The target is an antirestriction protein from Pasteurellaceae.

Target sequence: MSLHGFAYSLPRKVDFEINFTQRRQEPRKCFFEWHNNHDIHRWMAGCYDEKGGLCEAFLGYTLVLTEADLDALEFAIQSDFEYATEYAHDVELERERDLNFIKFARAEIAAGNTVYYDSW

Starting minibinder sequence: DIEEILDDSKDVLEFAQEAIEEYKREVEETGKPEPSEKTERILIIAENKLDKQKFMIEQRFESMNEEEKAKMKEVLEALGEEAEKLLAIQ

Every structure described here, and every gain, loss or tie in binding, is computed rather than measured.

## Trial 1: I44Y

I44, on the binder's second helix, packs against target loop residues Q22, R23 and R24. With I44Y in place, predicted binding falls. The variant has no reliable pose, so the cause is uncertain, but tyrosine may be too bulky here. The starting design remains the incumbent.

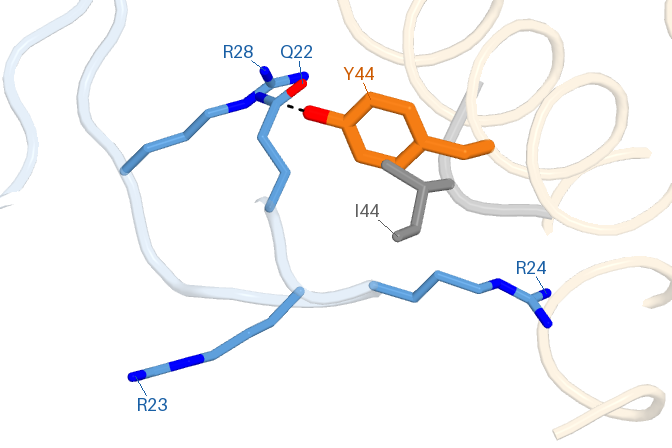
I44Y beside target Q22, R23, R24 and R28, with the old side chain gray, the new one orange and target residues blue. These views use one predicted model apiece and draw its polar contacts as dashes; a bond that most other predictions lack is treated as absent in the text.

## Trial 2: K52G

Binder K52, also on helix 2, lies against target strand residues F6, Y8, D118 and W120, forming a salt bridge with D118. K52G greatly strengthens predicted binding and is carried forward.

The G52 backbone hydrogen-bonds to target Y8. On helix 1, D8 gains a hold on target H4, and E4 on target H35, while E47 loses its salt bridge to target R24. Removing the side chain probably lets the helix settle closer to the strands, which outweighs the lost contacts.

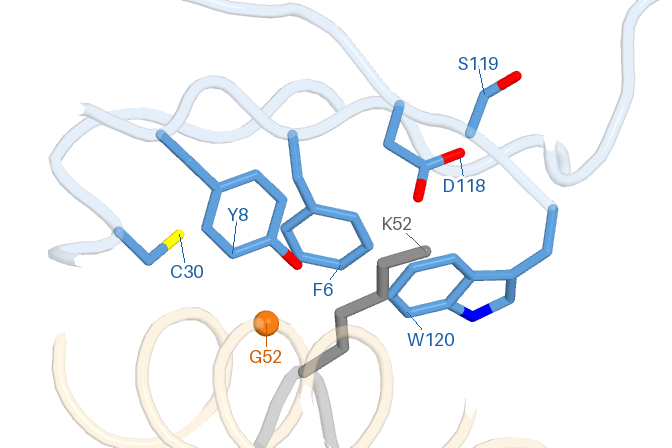
K52G with target F6, Y8, C30, D118 and W120.

## Trial 3: D51R/R60Y

Both binder positions form salt bridges, D51 with target R28 and R60 with target E33. Predicted binding for D51R/R60Y is far weaker than for the incumbent.

Hydrogen bonds form from R51 to the R28 backbone and from Y60 to E33, but both charge pairs are gone, and R51 puts a positive charge beside R28. Either substitution could be responsible.

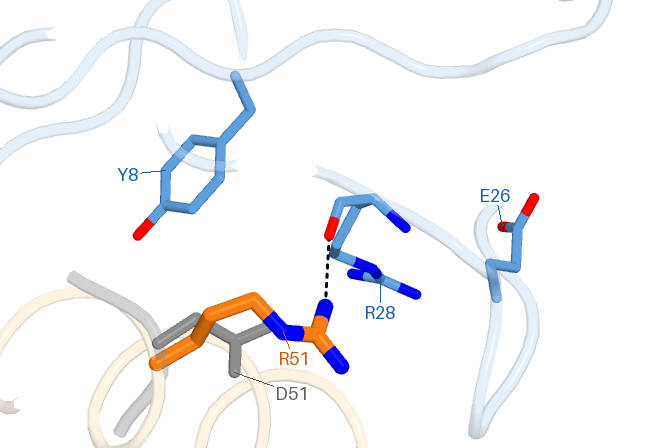
D51R with target Y8, E26 and R28.

## Trial 4: D51E/M56Y

Binder D51 pairs with target R28, while M56 rests on target H4 and E33. With D51E/M56Y, the binder likely ranks above the incumbent, and both substitutions are kept.

The longer E51 trades the salt bridge for packing on target Y8 and C30 and a hydrogen bond to the C30 backbone. Y56 retains the methionine's partners and adds target H35. Greater reach across the strands plausibly helps, though the two contributions cannot be separated.

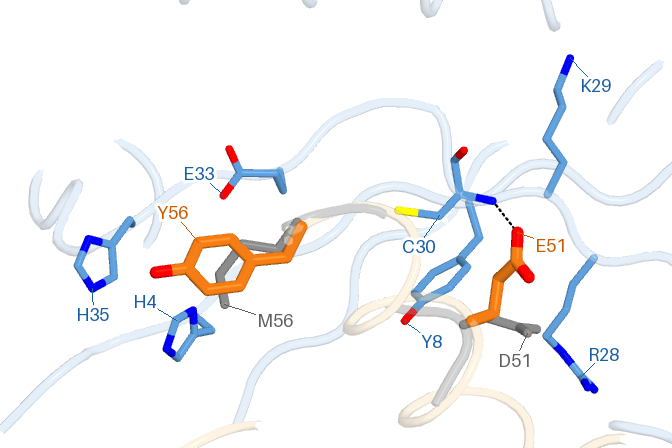
D51E/M56Y with target H4, Y8, R28, C30, E33 and H35.

## Trial 5: I44S

Binder I44 still sits against target Q22, R23 and R24. For predicted binding, I44S is strongly detrimental.

S44 makes a backbone hydrogen bond to target R28 but gives up the loop packing, and binder E51 loses target C30. Taken with the tyrosine result, this suggests that the site suits a medium-sized hydrophobic side chain.

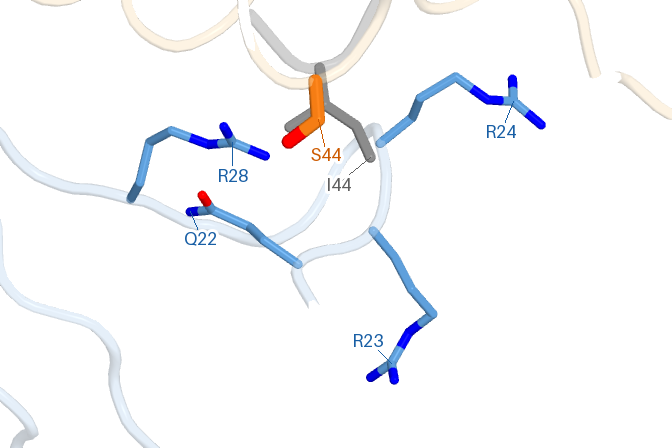
I44S with target Q22, R23, R24 and R28.

## Trial 6: D8E/E47N/F55M

Binder D8 hydrogen-bonds to target H4. E47 touches target R24, bonds to the Q25 backbone and pairs with R28, while F55 covers the target strand from C30 to E33. Set against the incumbent, D8E/E47N/F55M is computed to be far inferior.

No dependable pose emerges. Lengthening an acid, removing a charge and losing an aromatic ring could each contribute.

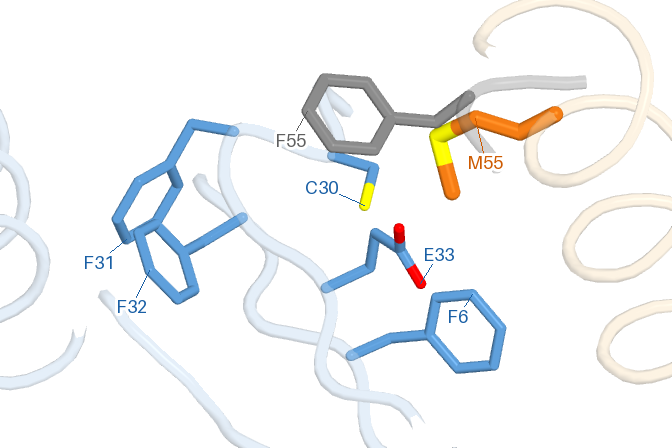
F55M with target F6, C30, F31, F32 and E33.

## Trial 7: F55R

The ring of binder F55 lies across target C30, F31, F32 and E33. With F55R in place, predicted binding drops sharply.

R55 still touches C30 and gains a salt bridge to E33, but it leaves F31 and F32. The pose shifts, rearranging the contacts of helix 1. A charge pair apparently cannot replace a broad nonpolar face on this strand.

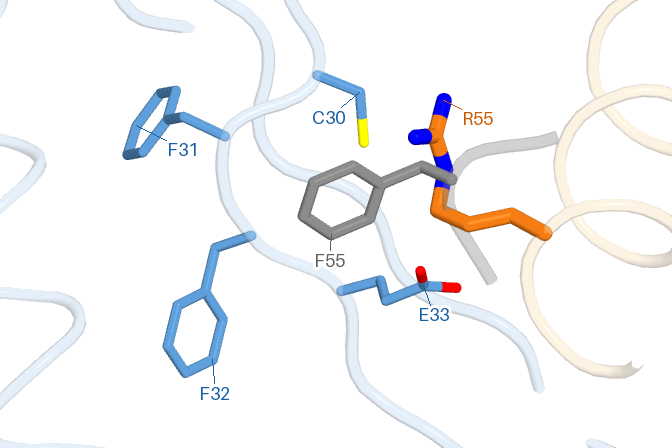
F55R with target C30, F31, F32 and E33.

## Trial 8: E26D/I42K/I89L

Binder E26, on helix 1, has no lasting target contact. I42 touches target L59, and the backbone of I89, in the binder's tail, hydrogen-bonds to target R24 and Q25. E26D/I42K/I89L strengthens predicted binding and becomes the incumbent.

Neither D26 nor K42 consistently touches the target, and L89 keeps only the bond to Q25. These contacts do not explain the gain.

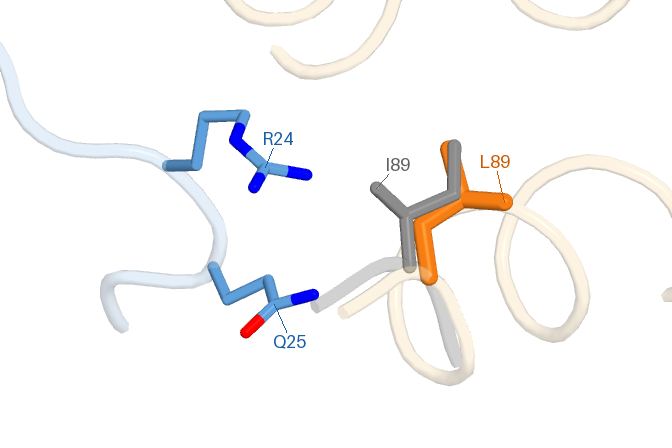
I89L with target R24 and Q25.

## Trial 9: G52F/Q53K

Binder G52 only grazes target F6, Y8, C30 and W120, and Q53 brushes F6 and W120. The G52F/Q53K variant is expected to bind far more weakly than the incumbent.

It yields no trustworthy pose. Phenylalanine probably crowds the space cleared by removing lysine at position 52, although Q53K may share the blame.

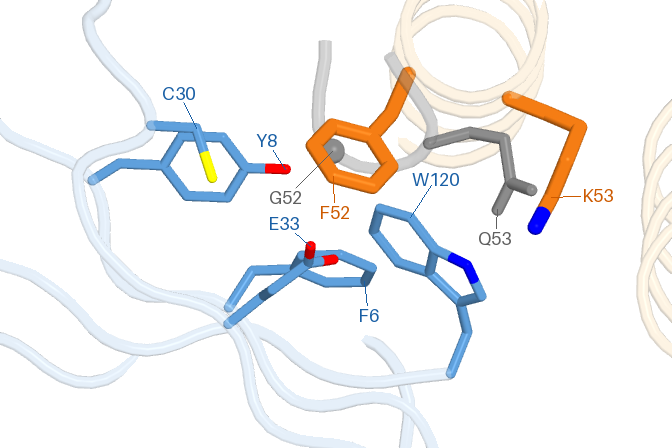
G52F/Q53K with target F6, Y8, C30, E33 and W120.

## Trial 10: K49Q

Binder K49, on helix 2, leans on target W120. With K49Q, the binder likely ranks alongside the incumbent, which is retained.

Q49 packs on the same tryptophan. The contact seems to rely on the side chain's carbon stretch more than on its positive charge.

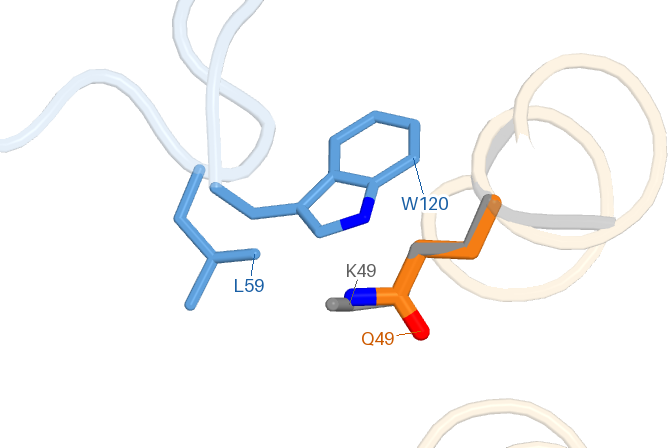
K49Q with target L59 and W120.

## Trial 11: E47T

Binder E47 packs on target R24 and R28, hydrogen-bonds to the Q25 backbone and forms a salt bridge with R28. In the predictions, E47T is highly detrimental to binding.

T47 retains only the packing on R28. Backbone bonds from binder L86 and L89 to target Q25 also disappear, as does the bond from E51 to target C30. Threonine probably lacks both the reach and the charge to secure this arginine-rich loop.

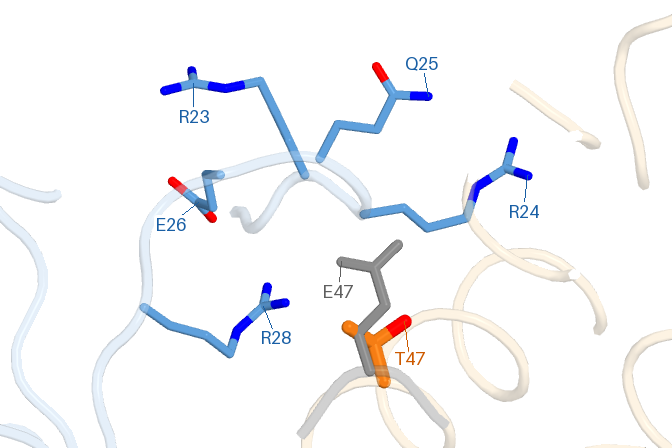
E47T with target R23, R24, Q25, E26 and R28.

## Trial 12: L43G/I44A/E51D

Binder L43 packs on target R24, I44 on Q22 through R24, and E51 on Y8 and C30, with a hydrogen bond to the C30 backbone. Compared with the incumbent, L43G/I44A/E51D shows far inferior computed binding.

Its placement on the target is uncertain. Every substitution shortens a contacting side chain, and glycine may also loosen the helix, so no single cause stands out.

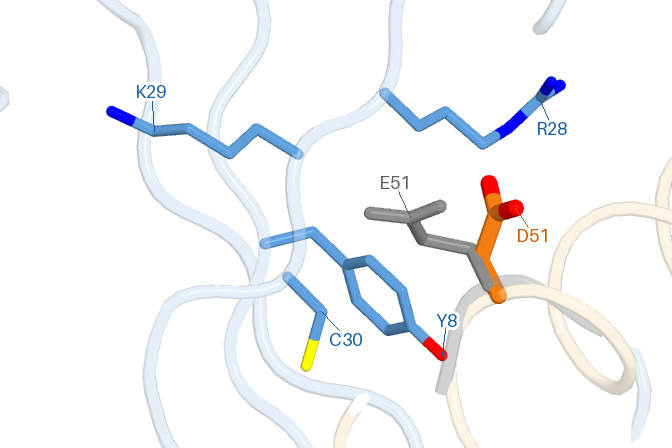
E51D, overlaid on the incumbent's pose, with target Y8, R28, K29 and C30.

## Trial 13: R41K/K49R

Binder R41 skims target L59, G60 and Y61, while K49 rests on target W120. With R41K/K49R in place, predicted binding falls steeply.

K41 makes no stable contact, and R49 stays on W120. Binder E47 gains contacts with target R24 and Q25, but the backbone bonds from binder L87, L89 and Q90 to that loop are lost. This may account for the drop, though it is unclear how such conservative substitutions cause it.

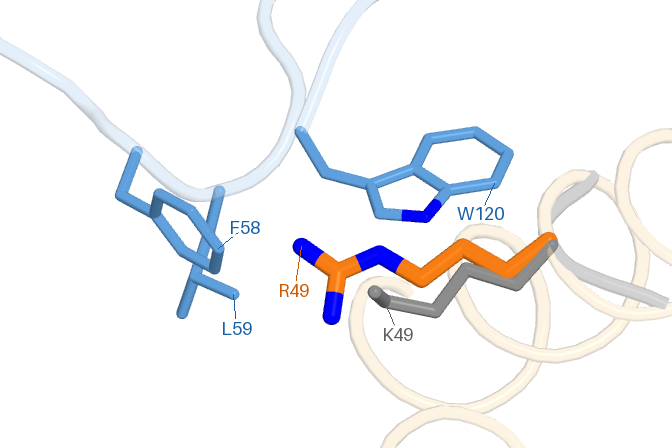
K49R with target F58, L59 and W120.

## Trial 14: K24L/R41K/K49R

The same pair is now joined by a substitution at binder K24, a helix 1 residue with no persistent target contact. K24L/R41K/K49R greatly weakens predicted binding relative to the incumbent.

L24 does not engage the target either. Binder E47 rearranges as before, while L87 loses its bond to target Q25 and E51 loses target C30. The shared R41K/K49R pair is the likely cause.

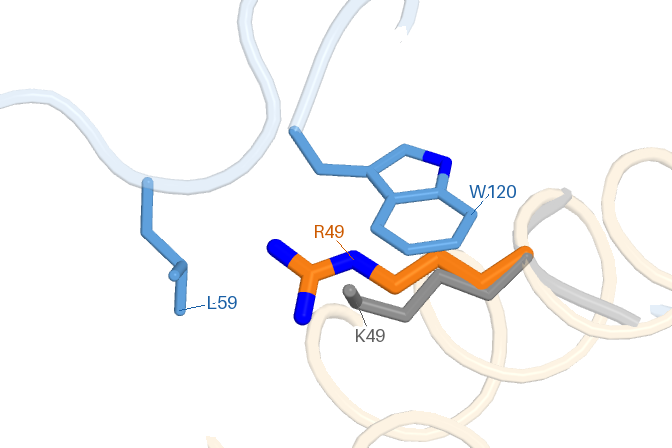
K49R in the K24L/R41K/K49R variant, with target L59 and W120.

## Trial 15: D8L/I45L/E47S

Binder D8 hydrogen-bonds to target H4, I45 packs on target G60, and E47 engages target R24, Q25 and R28. Modelled binding for D8L/I45L/E47S is far below the incumbent's.

No convincing pose is found. Losing the glutamate is a plausible cause, given E47T, but D8L also removes a hydrogen-bonding group, and I45L is not tested alone.

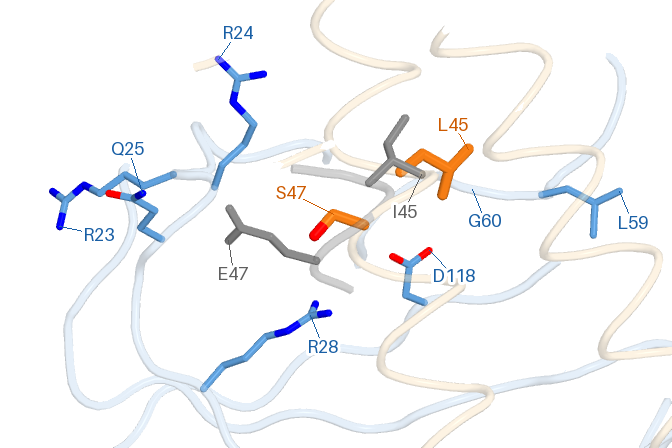
I45L/E47S with target R24, Q25, R28, L59 and G60.

## Trial 16: Q90Y

Q90, the binder's last residue, hydrogen-bonds through its backbone to target R24. With Q90Y, the binder likely ranks far below the incumbent.

Y90 packs on R24 in place of that bond. The backbone bond of binder L86 moves from target Q25 to R24, and E47 gains a salt bridge to R24. The ring may disturb the tail's fit, although these contacts hardly explain so large a loss.

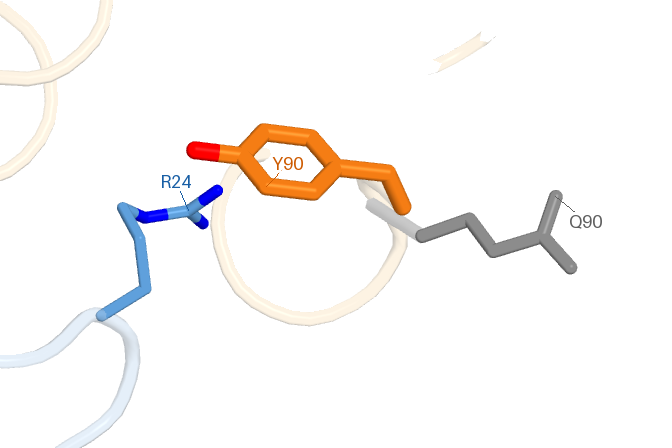
Q90Y with target R24.

## What the target wants

The best design is the trial 8 incumbent, which carries E26D/I42K/D51E/K52G/M56Y/I89L. It has a confidently modelled interface and is predicted to bind far better than the starting design.

Final sequence: DIEEILDDSKDVLEFAQEAIEEYKRDVEETGKPEPSEKTERKLIIAENKLEGQKFYIEQRFESMNEEEKAKMKEVLEALGEEAEKLLALQ

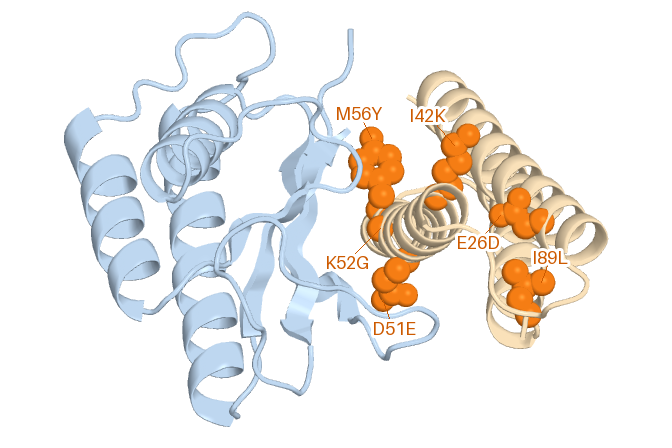
The final complex, with the target pale blue, the binder pale orange and the side chains that differ from the start shown as orange spheres.

The predictions favor a binder whose second helix fits closely against both the target's strands and its Q22–R28 loop. Over the strands, they favor glycine at binder position 52 and an aromatic face at 55, with E51 and Y56 supported as a pair. At the loop, they favor a medium-sized hydrophobic residue at 44 and a long acid at 47, reaching target R28 and the Q25 backbone. Position 49 accepts lysine or glutamine against target W120.

Other binder contacts are present but not tested individually. N48 hydrogen-bonds to target Y8, Q22, R28 and Y116, and R60 pairs with target E33. E4 and D8 hold target H35 and H4, while the C-terminal backbone binds target R24 and Q25.

The predictions disfavor bulk at 52, a much larger or smaller residue at 44, a short neutral residue at 47, arginine at 55, tyrosine at 90, and the pairs D51R/R60Y and R41K/K49R. Several variants gain a salt bridge yet fare worse, so on this target the predictions favor close fit and preserved backbone hydrogen bonds over added charge pairs.